User: What surface does this minibinder cover on its target, the ribonuclease P protein component from Betaproteobacteria?
Target: MPKSHRLRKANEFSSVIQFKCSASSEFLQIFAKPNNLAHSRLGLIVASKIEQLAAKRNRVKRLLRELFREQQRDLAGLDMVVRLRRPVIRDDSSRMIDEARALMLQLQRCCG
Starting binder: EEEEELEELEERFKRLMKRAYERYKRSGDFDALFSEIFSEVDKEDLSEDEFDLFFELFFDLLDYIERNR

This is the structural model for those sequences.
Amino acid sequence: MPKSHRLRKANEFSSVIQFKCSASSEFLQIFAKPNNLAHSRLGLIVASKIEQLAAKRNRVKRLLRELFREQQRDLAGLDMVVRLRRPVIRDDSSRMIDEARALMLQLQRCCG
Amino acid sequence: EEEEELEELEERFKRLMKRAYERYKRSGDFDALFSEIFSEVDKEDLSEDEFDLFFELFFDLLDYIERNR
């Protein structure tokens, strides 16, 4: 995923969070804000307090980036911050991704 | 040693959150809460794990504020 499609600085994350367009699921909370770009951007928060093993945190981030890349055209014009709320064991990965897809669609309508 | 540094950073973040919340309680200015917290952290060179820790503590604060409206 190219650097231009990532939120990287704290003020970019805070700007999205302050917009107050958000939705939550068992595994995830997602915030969204319109951006005026021809593409979407993604910020990820996967804290060690939620998932203690670094390899598992990296796996969650990879899965979400892959989904975001797949959804890029449908999400154009939005900045999104995705926060993990609960640990994801391997059997839960597809359910987390289904939740992410549903939340992203919901927020597309909220910001649209 | 690295664990000790992360614990010290977590404590610094918690003190920042507490200070900002006490000010918010007096002012009611939610935007000022964000500005105070993020101006302090913007100057830090945080690792990815430290960045995520900061935001998780910040989300804890936001959840607390929401429950106590």

Model: It covers a hydrophobic patch formed by the target's A10, F13, I17, F31 and I45, bordered by basic residues including K20, K49, R57, K61 and R83. The binder's second and third helices supply most of the contacts. All structures and outcomes here are model predictions, and experiments might show something different.

User: Binder F55 rests on target A10, F13, I17 and I45, while binder E56 touches target A47 and I50 and forms a salt bridge with R83. Is F55I/E56K favourable for binding?

Model: No, it is predicted to be strongly unfavourable, with no reliable bound arrangement. Losing the ring or placing a positive charge near target R83 could each be responsible. The starting design remains the reference, the best design so far.

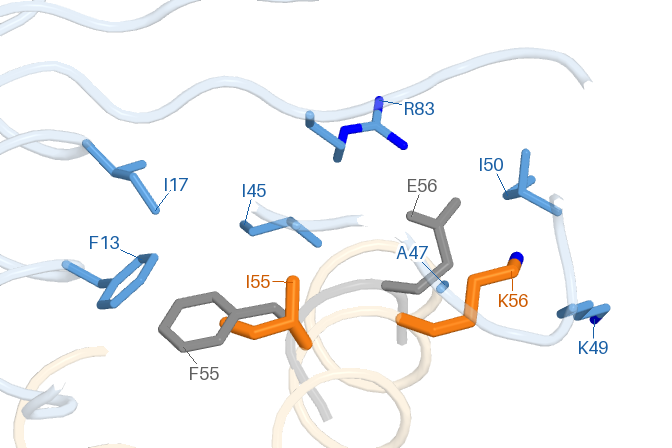
F55I/E56K near target F13, I17, I45 and R83, with old side chains gray, new ones orange and target residues blue. These views use one predicted model apiece and draw its polar contacts as dashes; a bond that most other predictions lack is treated as absent in the text.

User: Binder V41 grazes target A10, and binder D49 pairs with target R57. Which direction does binding move with V41Y/D49W?

Model: Downward, in the prediction. Neither aromatic residue finds a lasting contact, and the bridge to target R57 disappears. That loss may matter, but this variant cannot separate the mutations.

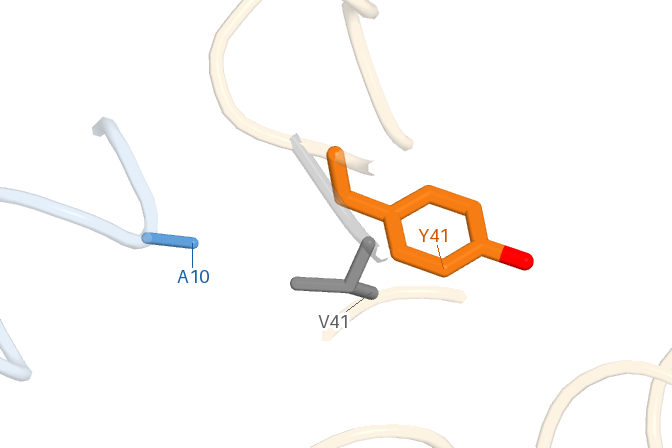
V41Y beside target A10.

User: Predict how F55L alone, replacing the ring on the hydrophobic patch, affects complex formation.

Model: Complex formation is predicted to be disfavoured. Leucine keeps target F13 and I45 but misses A10 and I17, probably because it covers less surface. Bridges to target K49, R57 and K61 also go, although one forms with K20.

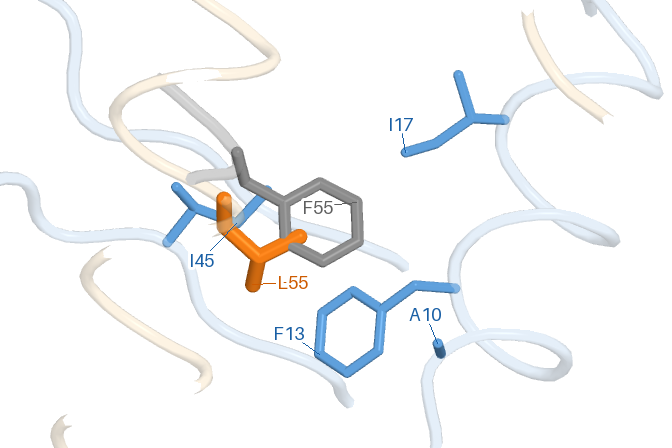
F55L with target A10, F13, I17 and I45.

User: Binder D42 only brushes target A10 and N11. Is D42E likely to make the binder stickier?

Model: No, predicted binding is about unchanged. The longer acid merely skims target N11, so the reference keeps aspartate.

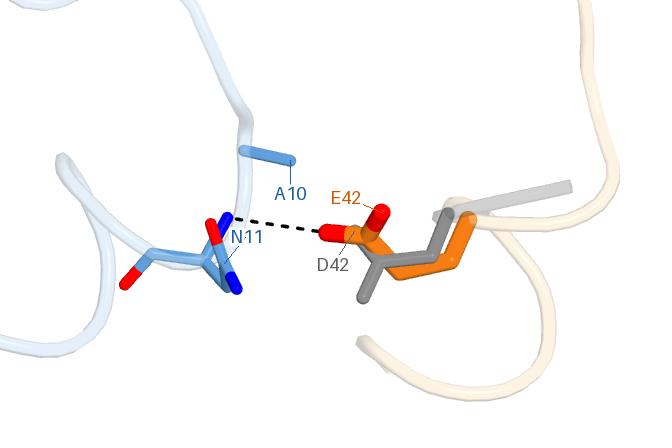
D42E near target A10 and N11.

User: Binder E48 bridges to target K61, and binder E56 to target R83. Would E48V/E56Q be worth keeping?

Model: No, predicted binding declines steeply, and no dependable complex emerges. Removing both negative charges plausibly weakens attraction to the basic border, though each mutation's share is unknown.

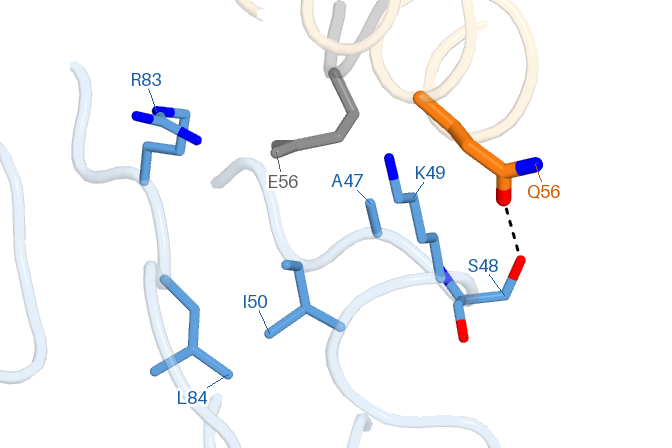
E56Q near target A47, I50 and R83.

User: Binder F59 lies against target I17, F31, I45 and R83. Could F59Y give a tighter hold?

Model: No, a much looser hold is predicted, without a trustworthy placement. Tyrosine adds only a hydroxyl, which may be crowded or lack a hydrogen-bond partner in this largely nonpolar spot.

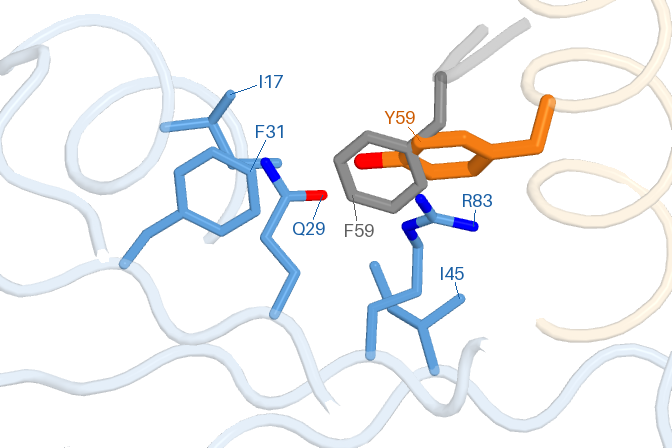
F59Y among target I17, Q29, F31, I45 and R83.

User: Binder F55 spans the patch from target A10 to I45. Is F55K a favourable change?

Model: No, it is predicted to be highly unfavourable, and the binder has no convincing position. Burying a charge among hydrophobic side chains is probably costly.

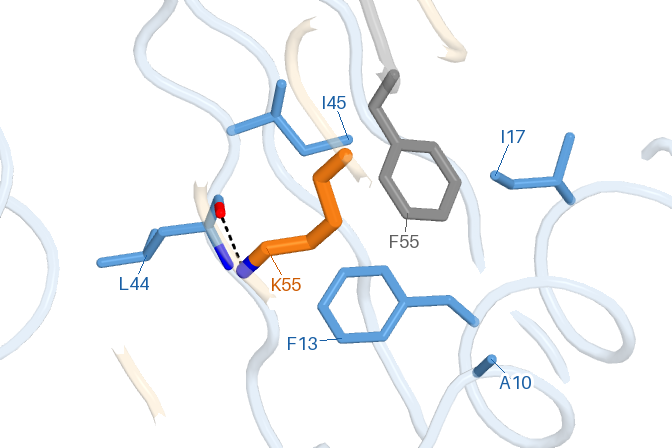
F55K with target A10, F13, I17 and I45.

User: Which way does binding move if F55I alone replaces that same ring?

Model: Sharply downward in the model, again without a credible complex. F55I is therefore damaging even without E56K. Isoleucine is hydrophobic, but its short, branched shape seems a poor substitute for a broad ring.

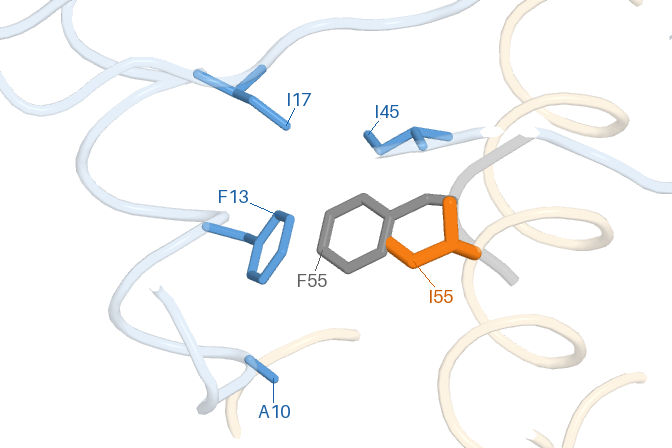
F55I with target A10, F13, I17 and I45.

User: Binder F30, in the second helix, leans on target K20. What do you predict for complex formation with F30E?

Model: It is predicted to be favoured. Glutamate forms a salt bridge with target K20, and pairing with that charge apparently suits this edge better than laying a ring against it. The F30E variant becomes the reference.

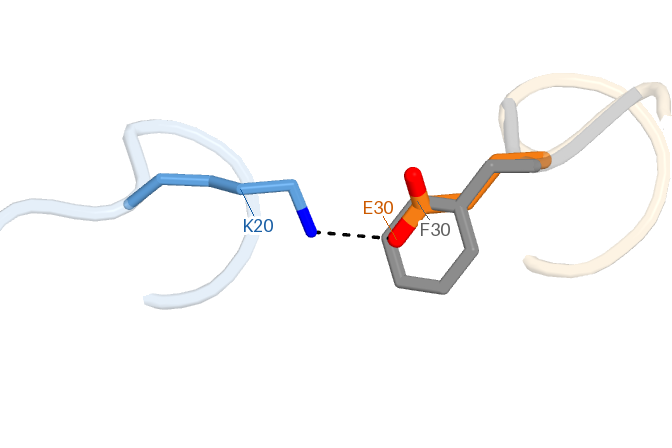
F30E beside target K20.

User: Binder L62 makes only glancing contact with target I17. Is L62I likely to make this reference stickier?

Model: No, it is predicted to be less sticky. Isoleucine has no stable target contact, while binder F51 loses target I45 and binder F55 loses target A10. Branching close to the backbone may disturb the third helix's packing.

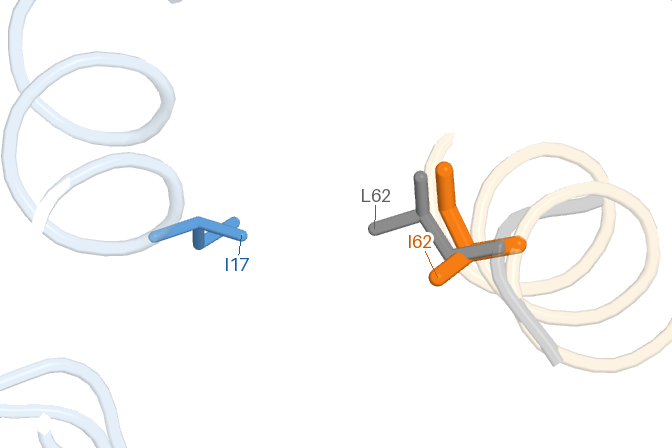
L62I near target I17.

User: Binder F55 still touches target A10, F13, I17 and I45. With F30E in place, would F55I be worth adopting?

Model: No, predicted binding declines. A complex does emerge here, but isoleucine reaches only target I45, and binder F51 loses target K9 and I45. Poorer coverage of the patch is the likely cause.

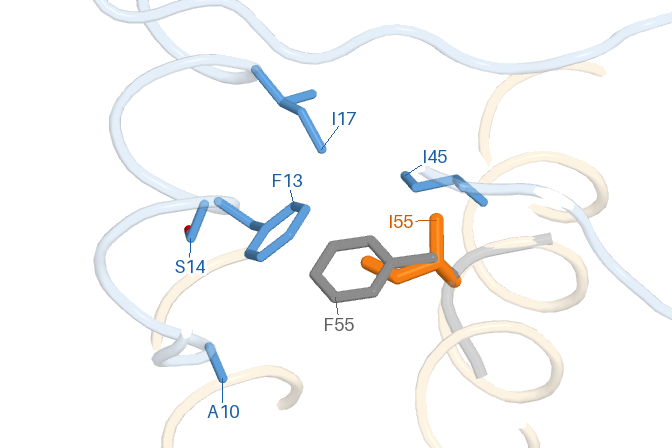
F55I with target A10, F13, S14, I17 and I45.

User: Binder D49 forms a salt bridge with target R57. Could D49E tighten the hold?

Model: No, the predicted hold stays similar. Glutamate makes the same bridge, suggesting that either length of acid serves. The reference is unchanged.

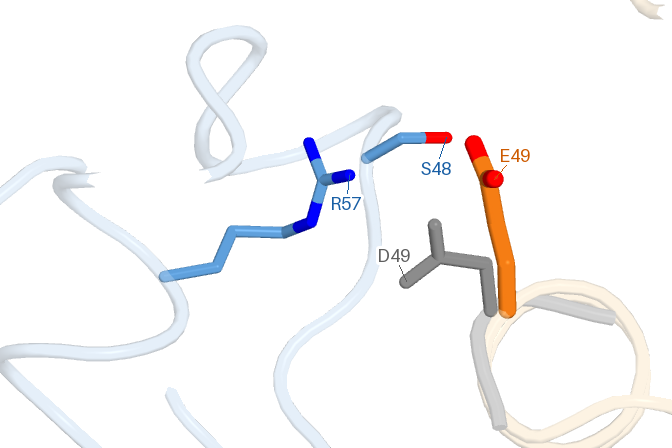
D49E near target S48 and R57.

User: Would D49S/E56P be favourable, given that binder D49 pairs with target R57, and binder E56 meets target A47, I50 and R83?

Model: No, the prediction is very unfavourable. Serine makes no persistent contact, proline touches target A47 and K49, and both salt bridges vanish. Binder F51 also loses much of its packing. Proline may distort the helix, but its effect is entangled with the lost charges.

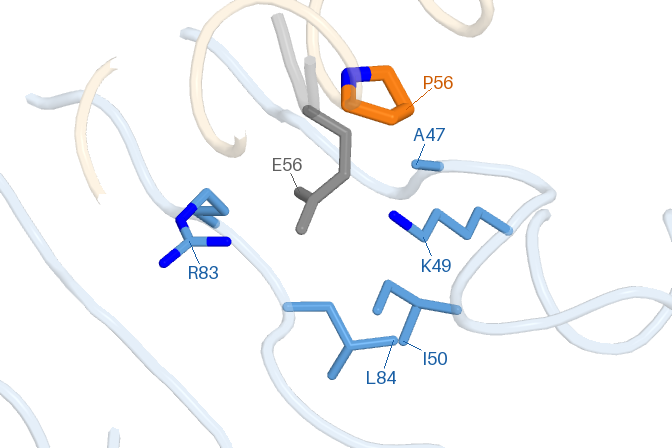
E56P near target A47, K49, I50 and R83.

User: Where does binding go if F55L replaces the ring on the patch in the F30E reference?

Model: It stays roughly flat in the prediction. Leucine again touches just target F13 and I45, and binder F51 loses some packing. The surrounding salt bridges survive this time, which may explain the tolerance. The reference retains F55.

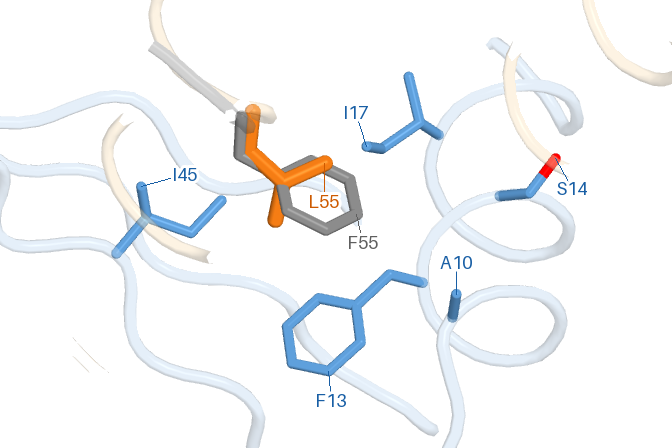
F55L with target A10, F13, S14, I17 and I45.

User: Binder F38 sits on target A10 and S14, and binder D63 hardly reaches target R83. Predict the effect of F38Q/D63E on complex formation.

Model: Complex formation is predicted to be favoured. Glutamine settles against target N11, and the longer E63 forms a salt bridge with target R83. Binder D60 also pairs with that arginine, and binder V41 now packs against target A10. Better reach and a polar match could both help, but neither mutation can be credited alone. Both join F30E in the reference.

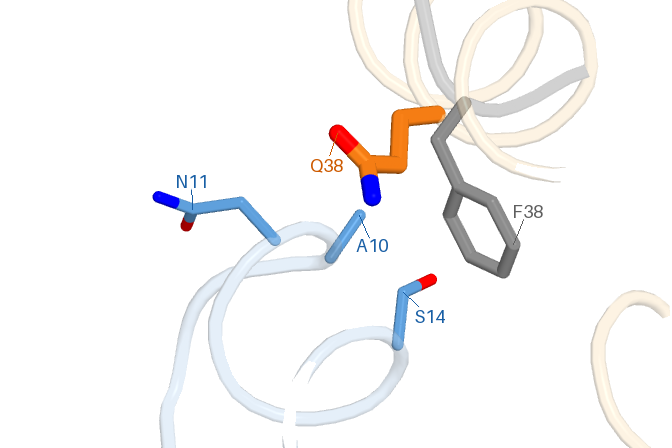
F38Q near target A10, N11 and S14.

User: In this reference, binder F55 still covers target A10, F13, I17 and I45. Is F55L likely to make it stickier?

Model: No, it is predicted to be far less sticky. The binder shifts, leucine touches only target F13, and binder E30 trades its bridge to target K20 for a hydrogen bond with Q18. With F38 already gone, the interface may depend more on the F55 ring.

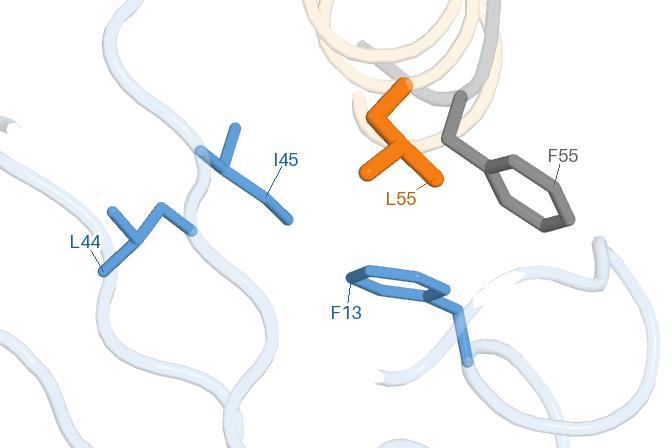
F55L near target F13, L44 and I45, with the old binder overlaid on the new pose.

User: Which design is best overall, and what does this target want from a binder?

Model: The F30E/F38Q/D63E variant is best, with a confidently modelled interface and far better predicted binding than the start.
Final binder: EEEEELEELEERFKRLMKRAYERYKRSGDEDALFSEIQSEVDKEDLSEDEFDLFFELFFDLLEYIERNR

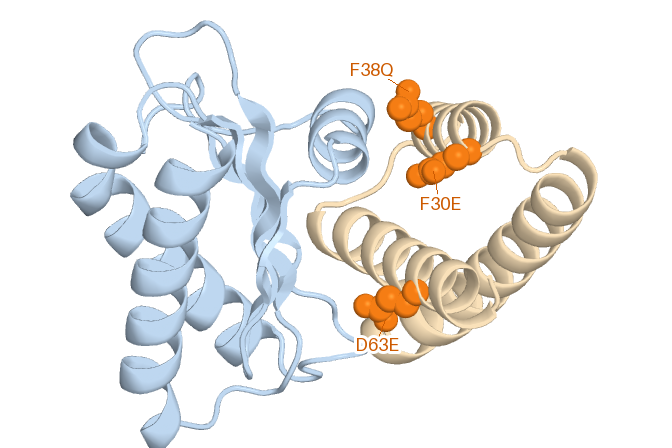
The final complex, with the target pale blue, the binder pale orange and the mutated side chains as orange spheres.

The predictions favour phenylalanines at binder positions 55 and 59 on the hydrophobic patch, flanked by F34 and F51, which are never varied here. Around them, they favour acids facing the target's basic residues: binder E30 with K20, E48 and D52 with K61, D49 or E49 with R57, and E56, D60 and E63 with R83. Glutamine suits binder position 38, at least alongside E63.

They argue against tyrosine at binder position 59, isoleucine at 62, and combinations that strip acids from the third helix. At 55, they disfavour lysine and isoleucine, and leucine is tolerated in only one background, so a substitution that looks harmless needs checking again whenever the rest of the interface changes.